# Interface mutations in an antibody Fv designed against MKP1

The target was the protein-tyrosine-phosphatase MKP1 of Arabidopsis thaliana.

Target sequence: ECSKVADHIYVGGDAVAKDKSILKNNGITHILNCVGFICPEYFKSDFCYRSLWLQDSPSEDITSILYDVFDYFEDVREQSGRIFVHCCQGVSRSTSLVIAYLMWREGQSFDDAFQYVKSARGIADPNMGFACQLLQCQKRVHA

Starting Fv: VH: EVQLVESGGGLVQPGRSLRLSCTASGFTFSGSWMDWVRQAPGKGLEWVAEIRNKKELYETWYADSVKGRFTISRDDSKSIVYLQMNSLRTEDTALYYCARLFYHEWYMDVWGKGTTVTVSS VL: DIQMTQSPSSVSASVGDRVTITCRASQDVTSYLNWYQQKPGKAPKLLIYYASNLQSGVPSRFSGSGSGTDFTLTISSLQPEDFASYFCQQGYQSPLTFGGGTKVEME

Predicted starting complex, target first:
């Protein structure tokens, strides 16, 4: 449902994104909406929103936005905030961004970061294209 | 130490404008969210406006009662937050507080002593 | 908007008394409920945040409890400096709203 996948990062789907009580009970301060053309900012002034427009497609290029996403995760962490990252079901798009962040911030391999996220959120399952992209950029994000 | 000092209040006629200032000291102003809260004579507290920090793109939010008439802004280099109040009405008469908001639990941990705005004919 | 209702509106009490103030929200605010003290001619001062957390520098005789819609501020043994007005405030949703206040006065 709403899964804590890192110290300041939570992941879920649209069902959680539109439930203010769940978000507030988890102390969420910031929301990264991966599917801005599908899901609105449900509670506009009550949280700090940032939106992306990602398709759950193997052909969607996520590597081009990773450092912007990392900067945002770091901005939230530096402010001691808690960020909820969501797509429609919290399976592929949102979890892929968190996996990439753990690779970058913690120096984890794709496999280790994926297992870490999956242990916290069992349905985490980046599409094949996202997984391949993160494997291919692993050396770059570890630099 | 940590201090907020409001200024700019006064007596004005309805329809006129006033600009309030709040000078901050003793803390990292640029990382803080800042709010205005007012208290009409003999009444309770009413939240008025909020301006967020640079990391949150200086977003601003307003109470419905002042939306379109009041503008909150800030100058991080001077550690000042402003409230530009246009088209003032008698119901805007109040003591105006500047406050620092802690957005995790949405509480105001630092308040100024306030500046009085009186709107009357 | 979430309406906050405080009771009682005033309390006459003596030093050493246990004072209890209640606050009711018009809808579930989870634990996003804060308490302030305001003395005449002074700005509000934060006492309790997130229903039950004591702000730094606030005496331990102050405590808060509750969740959802019903909240309580307790002063376990009233001191002379505690004669003041007390306000609750919800932080659950915009606009932030305050209770009407409870005045604690000397008997």
């Amino acid at each position: 449902e709403c899964s804590k996948v890192a110290d300041h990062i939570y992941v879920g789907g649209d069902a959680v994104a539109k439930d203010k009580s769940i978000l507030k009970n988890n102390g969420i301060t910031h929301i990264l909406n991966c599917v801005g053309f599908i899901c609105p900012e449900y509670f506009k002034s009550d949280f700090c929103y940032r939106s992306l427009w990602l398709q759950d497609s193997p052909s969607e290029d996520i590597t081009s936005i990773l450092y912007d996403v990392f900067d945002y995760f770091e901005d939230v962490r530096e402010q001691s905030g808690r960020i909820f990252v969501h797509c429609c079901q919290g399976v592929s798009r949102s979890t892929s961004l968190v996996i990439a962040y753990l690779m970058w911030r913690e120096g984890q391999s794709f496999d280790d970061a994926f297992q870490y996220v999956k242990s916290a959120r069992g349905i985490a399952d980046p599409n094949m294209g996202f997984a391949c992209q993160l494997l291919q950029c692993q050396k770059r994000v570890h630099a | 130490e940590v201090q907020l000092v409001e200024s700019g209040g006064g007596l004005v006629q309805p329809g006129r404008s006033l600009r309030l200032s709040c000078t901050a000291s003793g803390f990292t102003f640029s990382g803080s969210w800042m709010d205005w809260v007012r208290q009409a004579p003999g009444k309770g507290l009413e939240w008025v406006a909020e301006i967020r920090n640079k990391k949150e793109l200086y977003e601003t939010w307003y109470a419905d009662s002042v939306k379109g008439r009041f503008t909150i802004s800030r100058d991080d280099s001077k550690s000042i937050v402003y409230l530009q109040m246009n088209s003032l009405r008698t119901e805007d008469t109040a003591l105006y507080y500047c406050a620092r908001l802690f957005y995790h639990e949405w509480y105001m941990d630092v308040w100024g002593k306030g500046t009085t705005v009186t709107v009357s004919s | 908007d979430i309406q906050m209702t405080q009771s009682p509106s005033s309390v006459s009490a003596s030093v050493g008394d246990r004072v209890t103030i209640t606050c009711r929200a018009s809808q579930d605010v989870t634990s996003y409920l804060n308490w302030y003290q305001q003395k005449p001619g002074k700005a509000p001062k934060l006492l309790i945040y997130y229903a039950s957390n004591l702000q730094s520098g606030v005496p331990s005789r102050f405590s808060g409890s509750g969740s959802g819609t019903d909240f309580t501020l307790t002063i376990s043994s009233l001191q002379p400096e505690d004669f003041a007005s007390y306000f609750c405030q919800q932080g659950y949703q915009s606009p932030l709203t305050f209770g009407g206040g409870t005045k604690v006065e000397m008997e």

All structures and binding outcomes described here were predicted computationally, and none was measured in an assay.

## Heavy-chain contacts around target K44 to D46

H:E59F rendered the binder far less sticky toward the target in the prediction. (H: and L: mark the binder's heavy and light chains, target residues carry no prefix, and numbering is sequential along each chain.) H:E59, in CDR-H2, had made no lasting contact with the target, and with phenylalanine there the Fv could not be placed with confidence. No lost contact of the glutamate explained this, although a rigid aromatic ring may have been hard to accommodate. The starting Fv remained the working design.

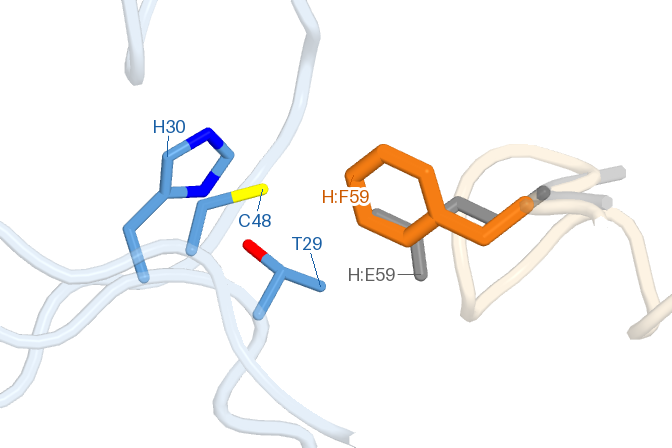
H:E59F is shown with target T29, H30 and C48, the previous binder overlaid on the new pose, with the old side chain gray, the new one orange and target residues blue. Only one of the repeated predictions is pictured each time, with dashes for its possible hydrogen bonds; the text counts only contacts that most of the models share.

H:W106Q was modeled next, and it appeared to impair binding. The CDR-H3 tryptophan had rested against target D46, whereas glutamine found no steady partner. Nearby, H:H104 lost its packing on S80 and its hydrogen bonds to the backbone of Q79 and S80. New packing of H:Y103 on Q79, H:H104 on G27 and L:T30 on S21 did not compensate. The large indole probably both covered D46 and helped position the loop, and it was retained.

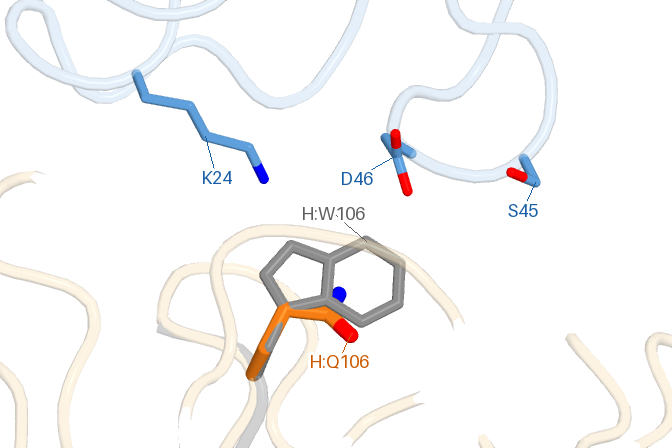
H:W106Q is shown with target K24, S45 and D46.

Predicted binding after H:E59M was stronger. Unlike the glutamate, methionine lay against target K44. H:R52 also gained hydrogen bonds to the backbone of K44 and F47, and H:Y103 reached C48. In exchange, H:N53 and H:K55 lost their contacts with Q79, and H:K55 its salt bridge to E78. A flexible, unbranched side chain can follow the aliphatic stem of a lysine, which may explain why methionine helped where the equally nonpolar but stiffer phenylalanine had not. This variant became the working design.

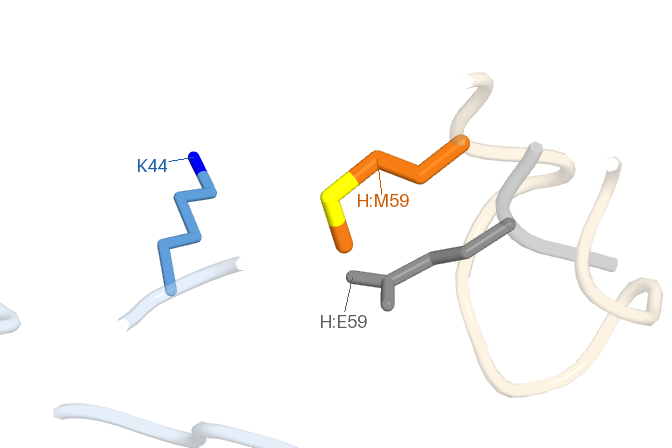
H:E59M is shown with target K44.

## CDR-L1 at target N25 and CDR-H2 at target C48

L:T30W was predicted to make the binder much less sticky. The CDR-L1 threonine had touched N25, in a target helix, and the tryptophan variant had no reliable bound arrangement. The space beside this helix may have been too small for an indole, and threonine was kept.

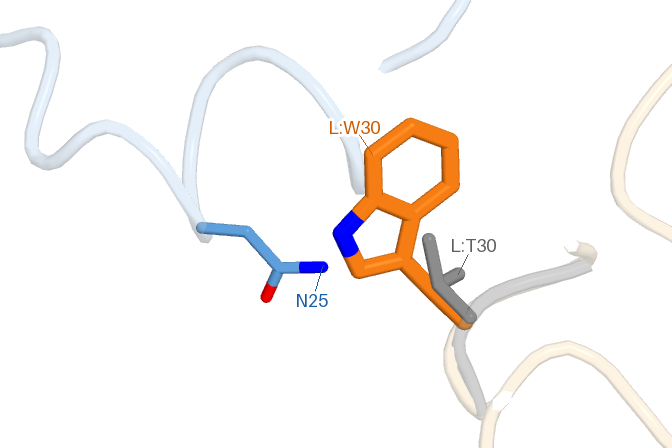
L:T30W is shown with target N25, the previous binder overlaid on the new pose.

When H:E56Q was modeled, it appeared to impair binding severely. In the working design H:E56 packed against C48, on a target strand, but with glutamine the placement of the Fv became uncertain. The two side chains are nearly the same size, which suggested that charge or hydrogen bonding mattered. The glutamate had bonded to target H30 and Q79 in the starting complex, but its remaining contact with C48 did not account for so large an effect. The mutation was dropped.

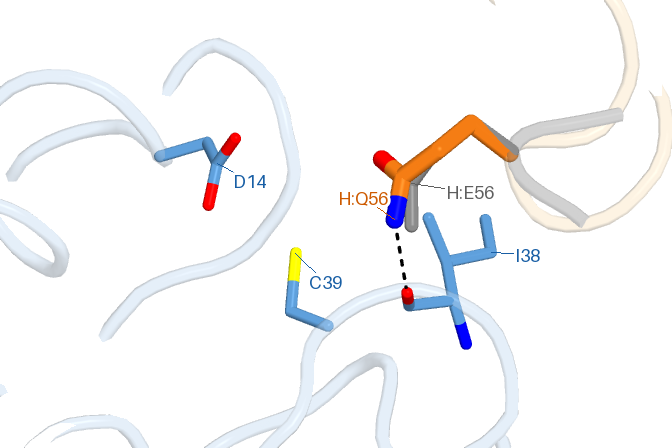
H:E56Q is shown with target D14, I38 and C39, the previous binder overlaid on the new pose.

## CDR-L3 and the CDR-H2 edge

Computed binding after L:Q93D+L:S94V was much weaker. L:Q93 had packed against target K20 and hydrogen-bonded to it. Aspartate formed a salt bridge with that lysine but also brought a negative charge close to target D46. Valine contacted S45 and lacked the backbone hydrogen bond that L:S94 had made to D46. Elsewhere, L:Y50 gained a hydrogen bond to K24 and L:Y92 lost one, while the contacts of H:R52 with F47 and H:Y103 with C48 disappeared. Charge repulsion and the lost bond at D46 were both plausible causes, but the variant did not separate them. Neither mutation was kept.

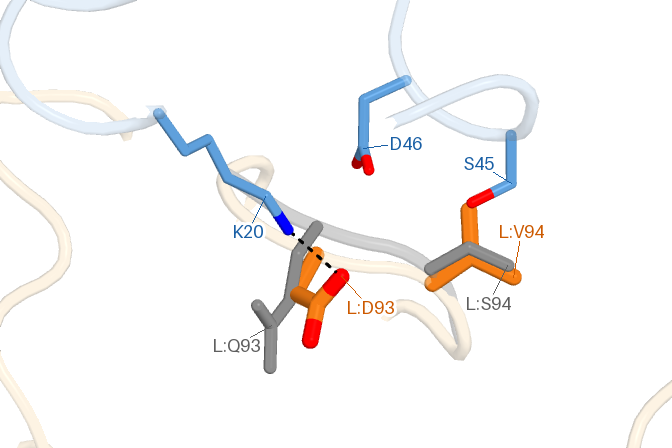
L:Q93D+L:S94V is shown with target K20, S45 and D46.

H:L57Y+L:S94T made the modeled binder stickier toward the target. H:L57 had lacked a steady contact, whereas tyrosine packed against target R50 and hydrogen-bonded to it, and the backbone of H:K55 also bonded to R50. L:T94 preserved the backbone bond to D46, added hydrogen bonds to D46 and the S45 backbone, and packed against S45. Threonine combines the branched shape of valine with the hydroxyl of serine, which may have suited this polar patch. Either mutation could have produced the gain, and both entered the working design.

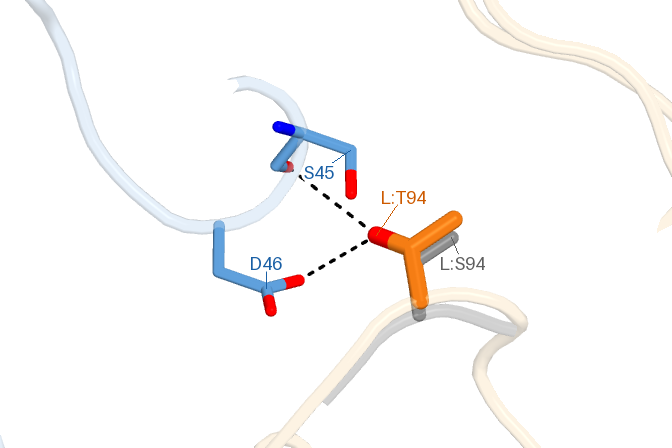
L:S94T is shown with target S45 and D46.

Modeling of L:G91K indicated greatly impaired binding. The CDR-L3 glycine had only grazed target K24, and the lysine variant gave no dependable complex. A long cationic side chain may have crowded the loop or been repelled by K24, or the loop may have needed the backbone freedom of glycine. The working design was unchanged.

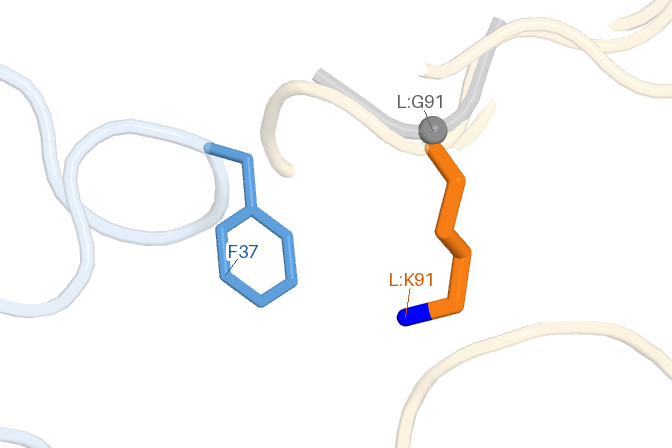
L:G91K is shown with target F37, the previous binder overlaid on the new pose.

Binding after H:K55R+L:Q93S was predicted to be slightly stronger. Arginine maintained the lysine's packing and salt bridge with D75, in a target helix, and also lay against Q79. The backbone bond from this position to R50 was lost, as was the packing of H:Y57 on R50. In the light chain, serine hydrogen-bonded to K20 as glutamine had. The broader guanidinium group may have supplied the small gain, although its effect was not isolated. Both mutations were carried forward.

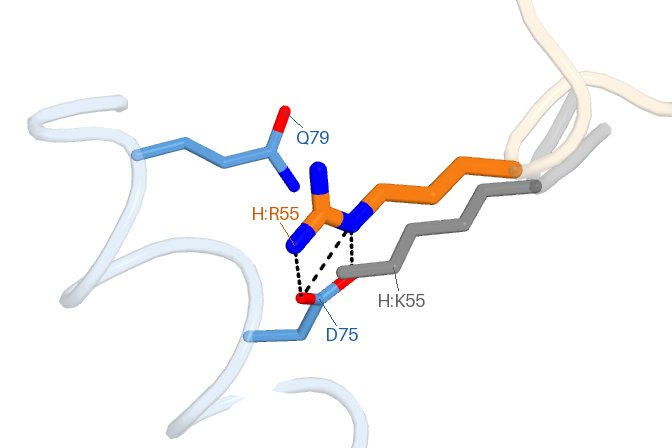
H:K55R is shown with target D75 and Q79.

## Heavy-chain contacts around target C48

H:E56F+H:H104S left the binder far less sticky in the prediction. H:E56 had contacted target C48, while H:H104 had packed against T29 and S80 and bonded to the Q79 backbone. The double mutant could not be positioned reliably. Loss of the glutamate was a plausible cause, given H:E56Q, but shortening the histidine may also have removed useful contacts. The pair was discarded.

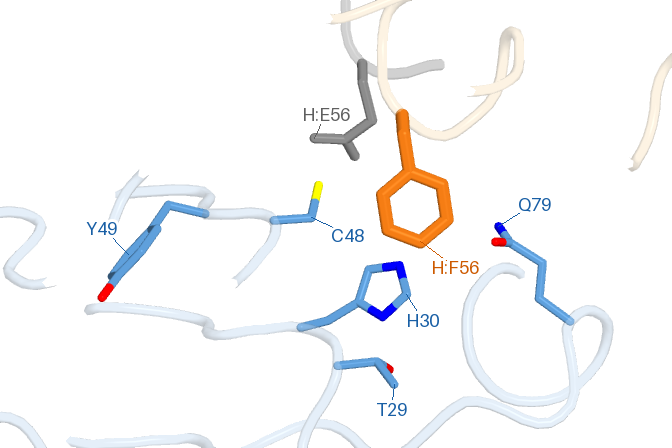
H:E56F is shown with target T29, H30, C48, Y49 and Q79.

H:W33F, as modeled, appeared to leave binding essentially unaffected. The CDR-H1 tryptophan had packed against target C48, which the smaller phenylalanine only brushed. H:R55 gained a backbone hydrogen bond to R50, and H:Y103 exchanged packing on T29 for a hydrogen bond to H30. These adjustments may have offset the reduced contact. With no clear gain, the working design kept tryptophan.

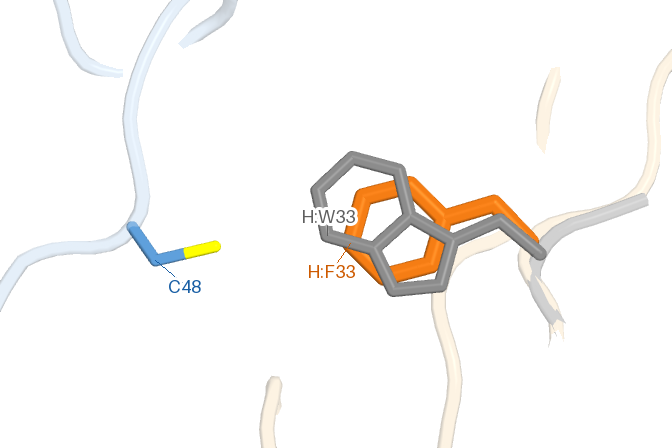
H:W33F is shown with target C48.

## Contacts at target K20 to K24 and C48

Predicted binding after L:Y92L+L:S93E was far weaker. L:Y92 had spanned target K20, S21 and K24 and bonded to the S21 backbone, and L:S93 had bonded to K20. No trustworthy pose emerged for the variant. Leucine lacks both the flat ring and the hydroxyl of tyrosine, and glutamate may have met the same unfavorable charge at D46 as the earlier aspartate. Their shares could not be distinguished, and neither was adopted.

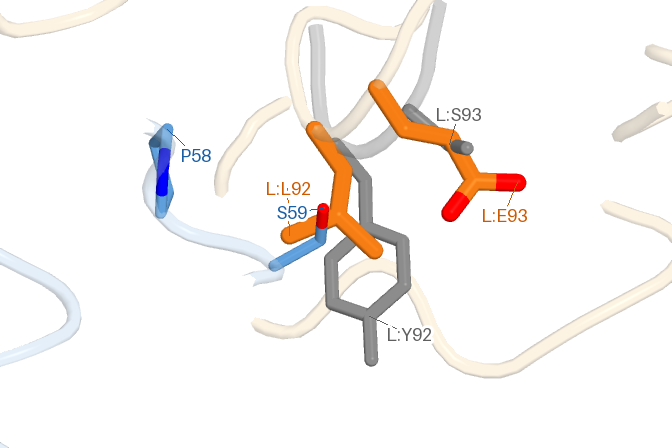
L:Y92L+L:S93E is shown with target P58 and S59, the previous binder overlaid on the new pose.

L:Y32F+L:S93Q was computed to render the binder much less sticky. L:Y32 had rested on target K24 and L:S93 had bonded to K20, but the new complex was too uncertain for contacts to be assigned. Glutamine had been tolerated at L:93 in earlier working designs, so suspicion fell on the missing tyrosine hydroxyl. That reading remained tentative, because L:Y32 had bonded to the K24 backbone in the starting complex but showed only packing in the working design. The variant was set aside.

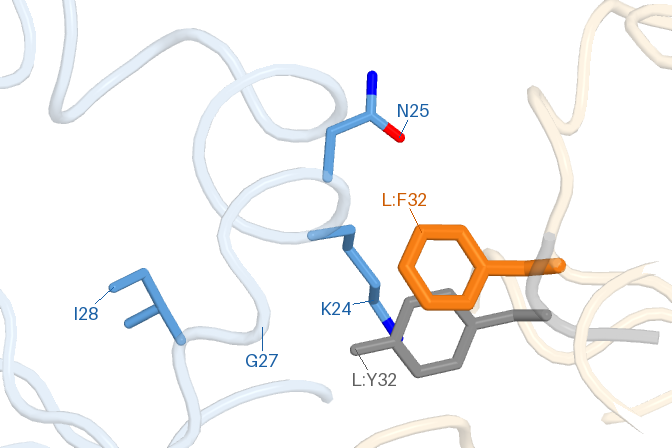
L:Y32F is shown with target K24, N25, G27 and I28.

The model of H:E56H+L:S93Q pointed to severely impaired binding. The packing of H:E56 on target C48 and the bond from L:S93 to K20 gave way to a poorly defined complex. Every variant that replaced H:E56 had fared badly, consistent with a need for its carboxylate. However, both variants containing L:S93Q had also fared badly, so a cost of glutamine in this background could not be excluded. Neither mutation was retained.

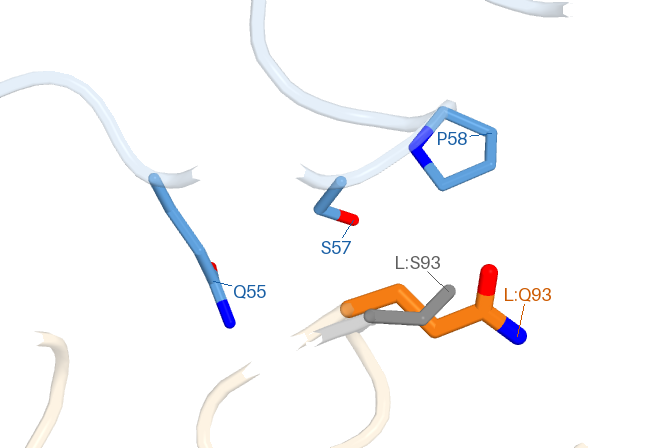
L:S93Q is shown with target Q55, S57 and P58, the previous binder overlaid on the new pose.

## The whole interface

The best design carried H:K55R+H:L57Y+H:E59M+L:Q93S+L:S94T. Its predicted binding was far stronger than that of the starting Fv, and its interface was modeled with confidence.

Final Fv: VH: EVQLVESGGGLVQPGRSLRLSCTASGFTFSGSWMDWVRQAPGKGLEWVAEIRNKREYYMTWYADSVKGRFTISRDDSKSIVYLQMNSLRTEDTALYYCARLFYHEWYMDVWGKGTTVTVSS VL: DIQMTQSPSSVSASVGDRVTITCRASQDVTSYLNWYQQKPGKAPKLLIYYASNLQSGVPSRFSGSGSGTDFTLTISSLQPEDFASYFCQQGYSTPLTFGGGTKVEME

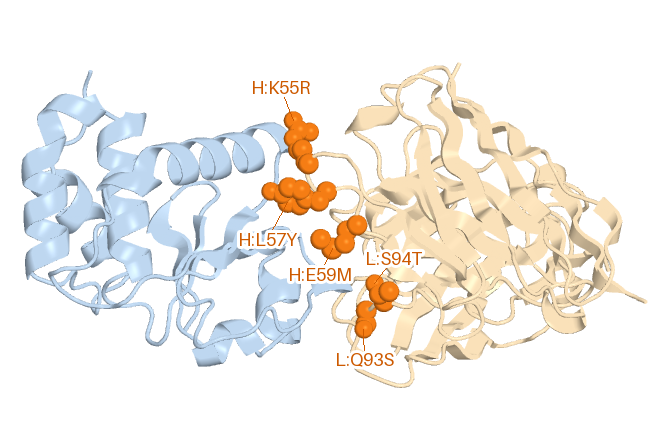
The final complex is shown with the target pale blue, the binder pale orange and the side chains that differ from the start as orange spheres.

Along target K44 to D46, the predictions favored flexible, nonpolar methionine at H:59 and tryptophan at H:106, each supported by a single mutation. Threonine at L:94 offered both packing and hydrogen bonds there, although it was tested only in a pair, as were H:Y57 and H:R55. Of those two, the arginine supplied a positive charge opposite D75, while the tyrosine was not among the final steady contacts. H:R52, H:W61 and H:Y103 also carried the interface but were never varied.

Around target C48, T29 and Q79, the predictions favored keeping glutamate at H:56 and, less certainly, histidine at H:104, while H:33 accepted either tryptophan or phenylalanine. At the helix bearing K20 and K24, the preferred design had tyrosines at L:32 and L:92 and a small, neutral hydrogen-bonding residue at L:93. The predictions argued against bulky aromatics at H:59 and L:30, lysine in place of L:G91 and, on the evidence of paired mutations, acidic residues at L:93 or valine at L:94.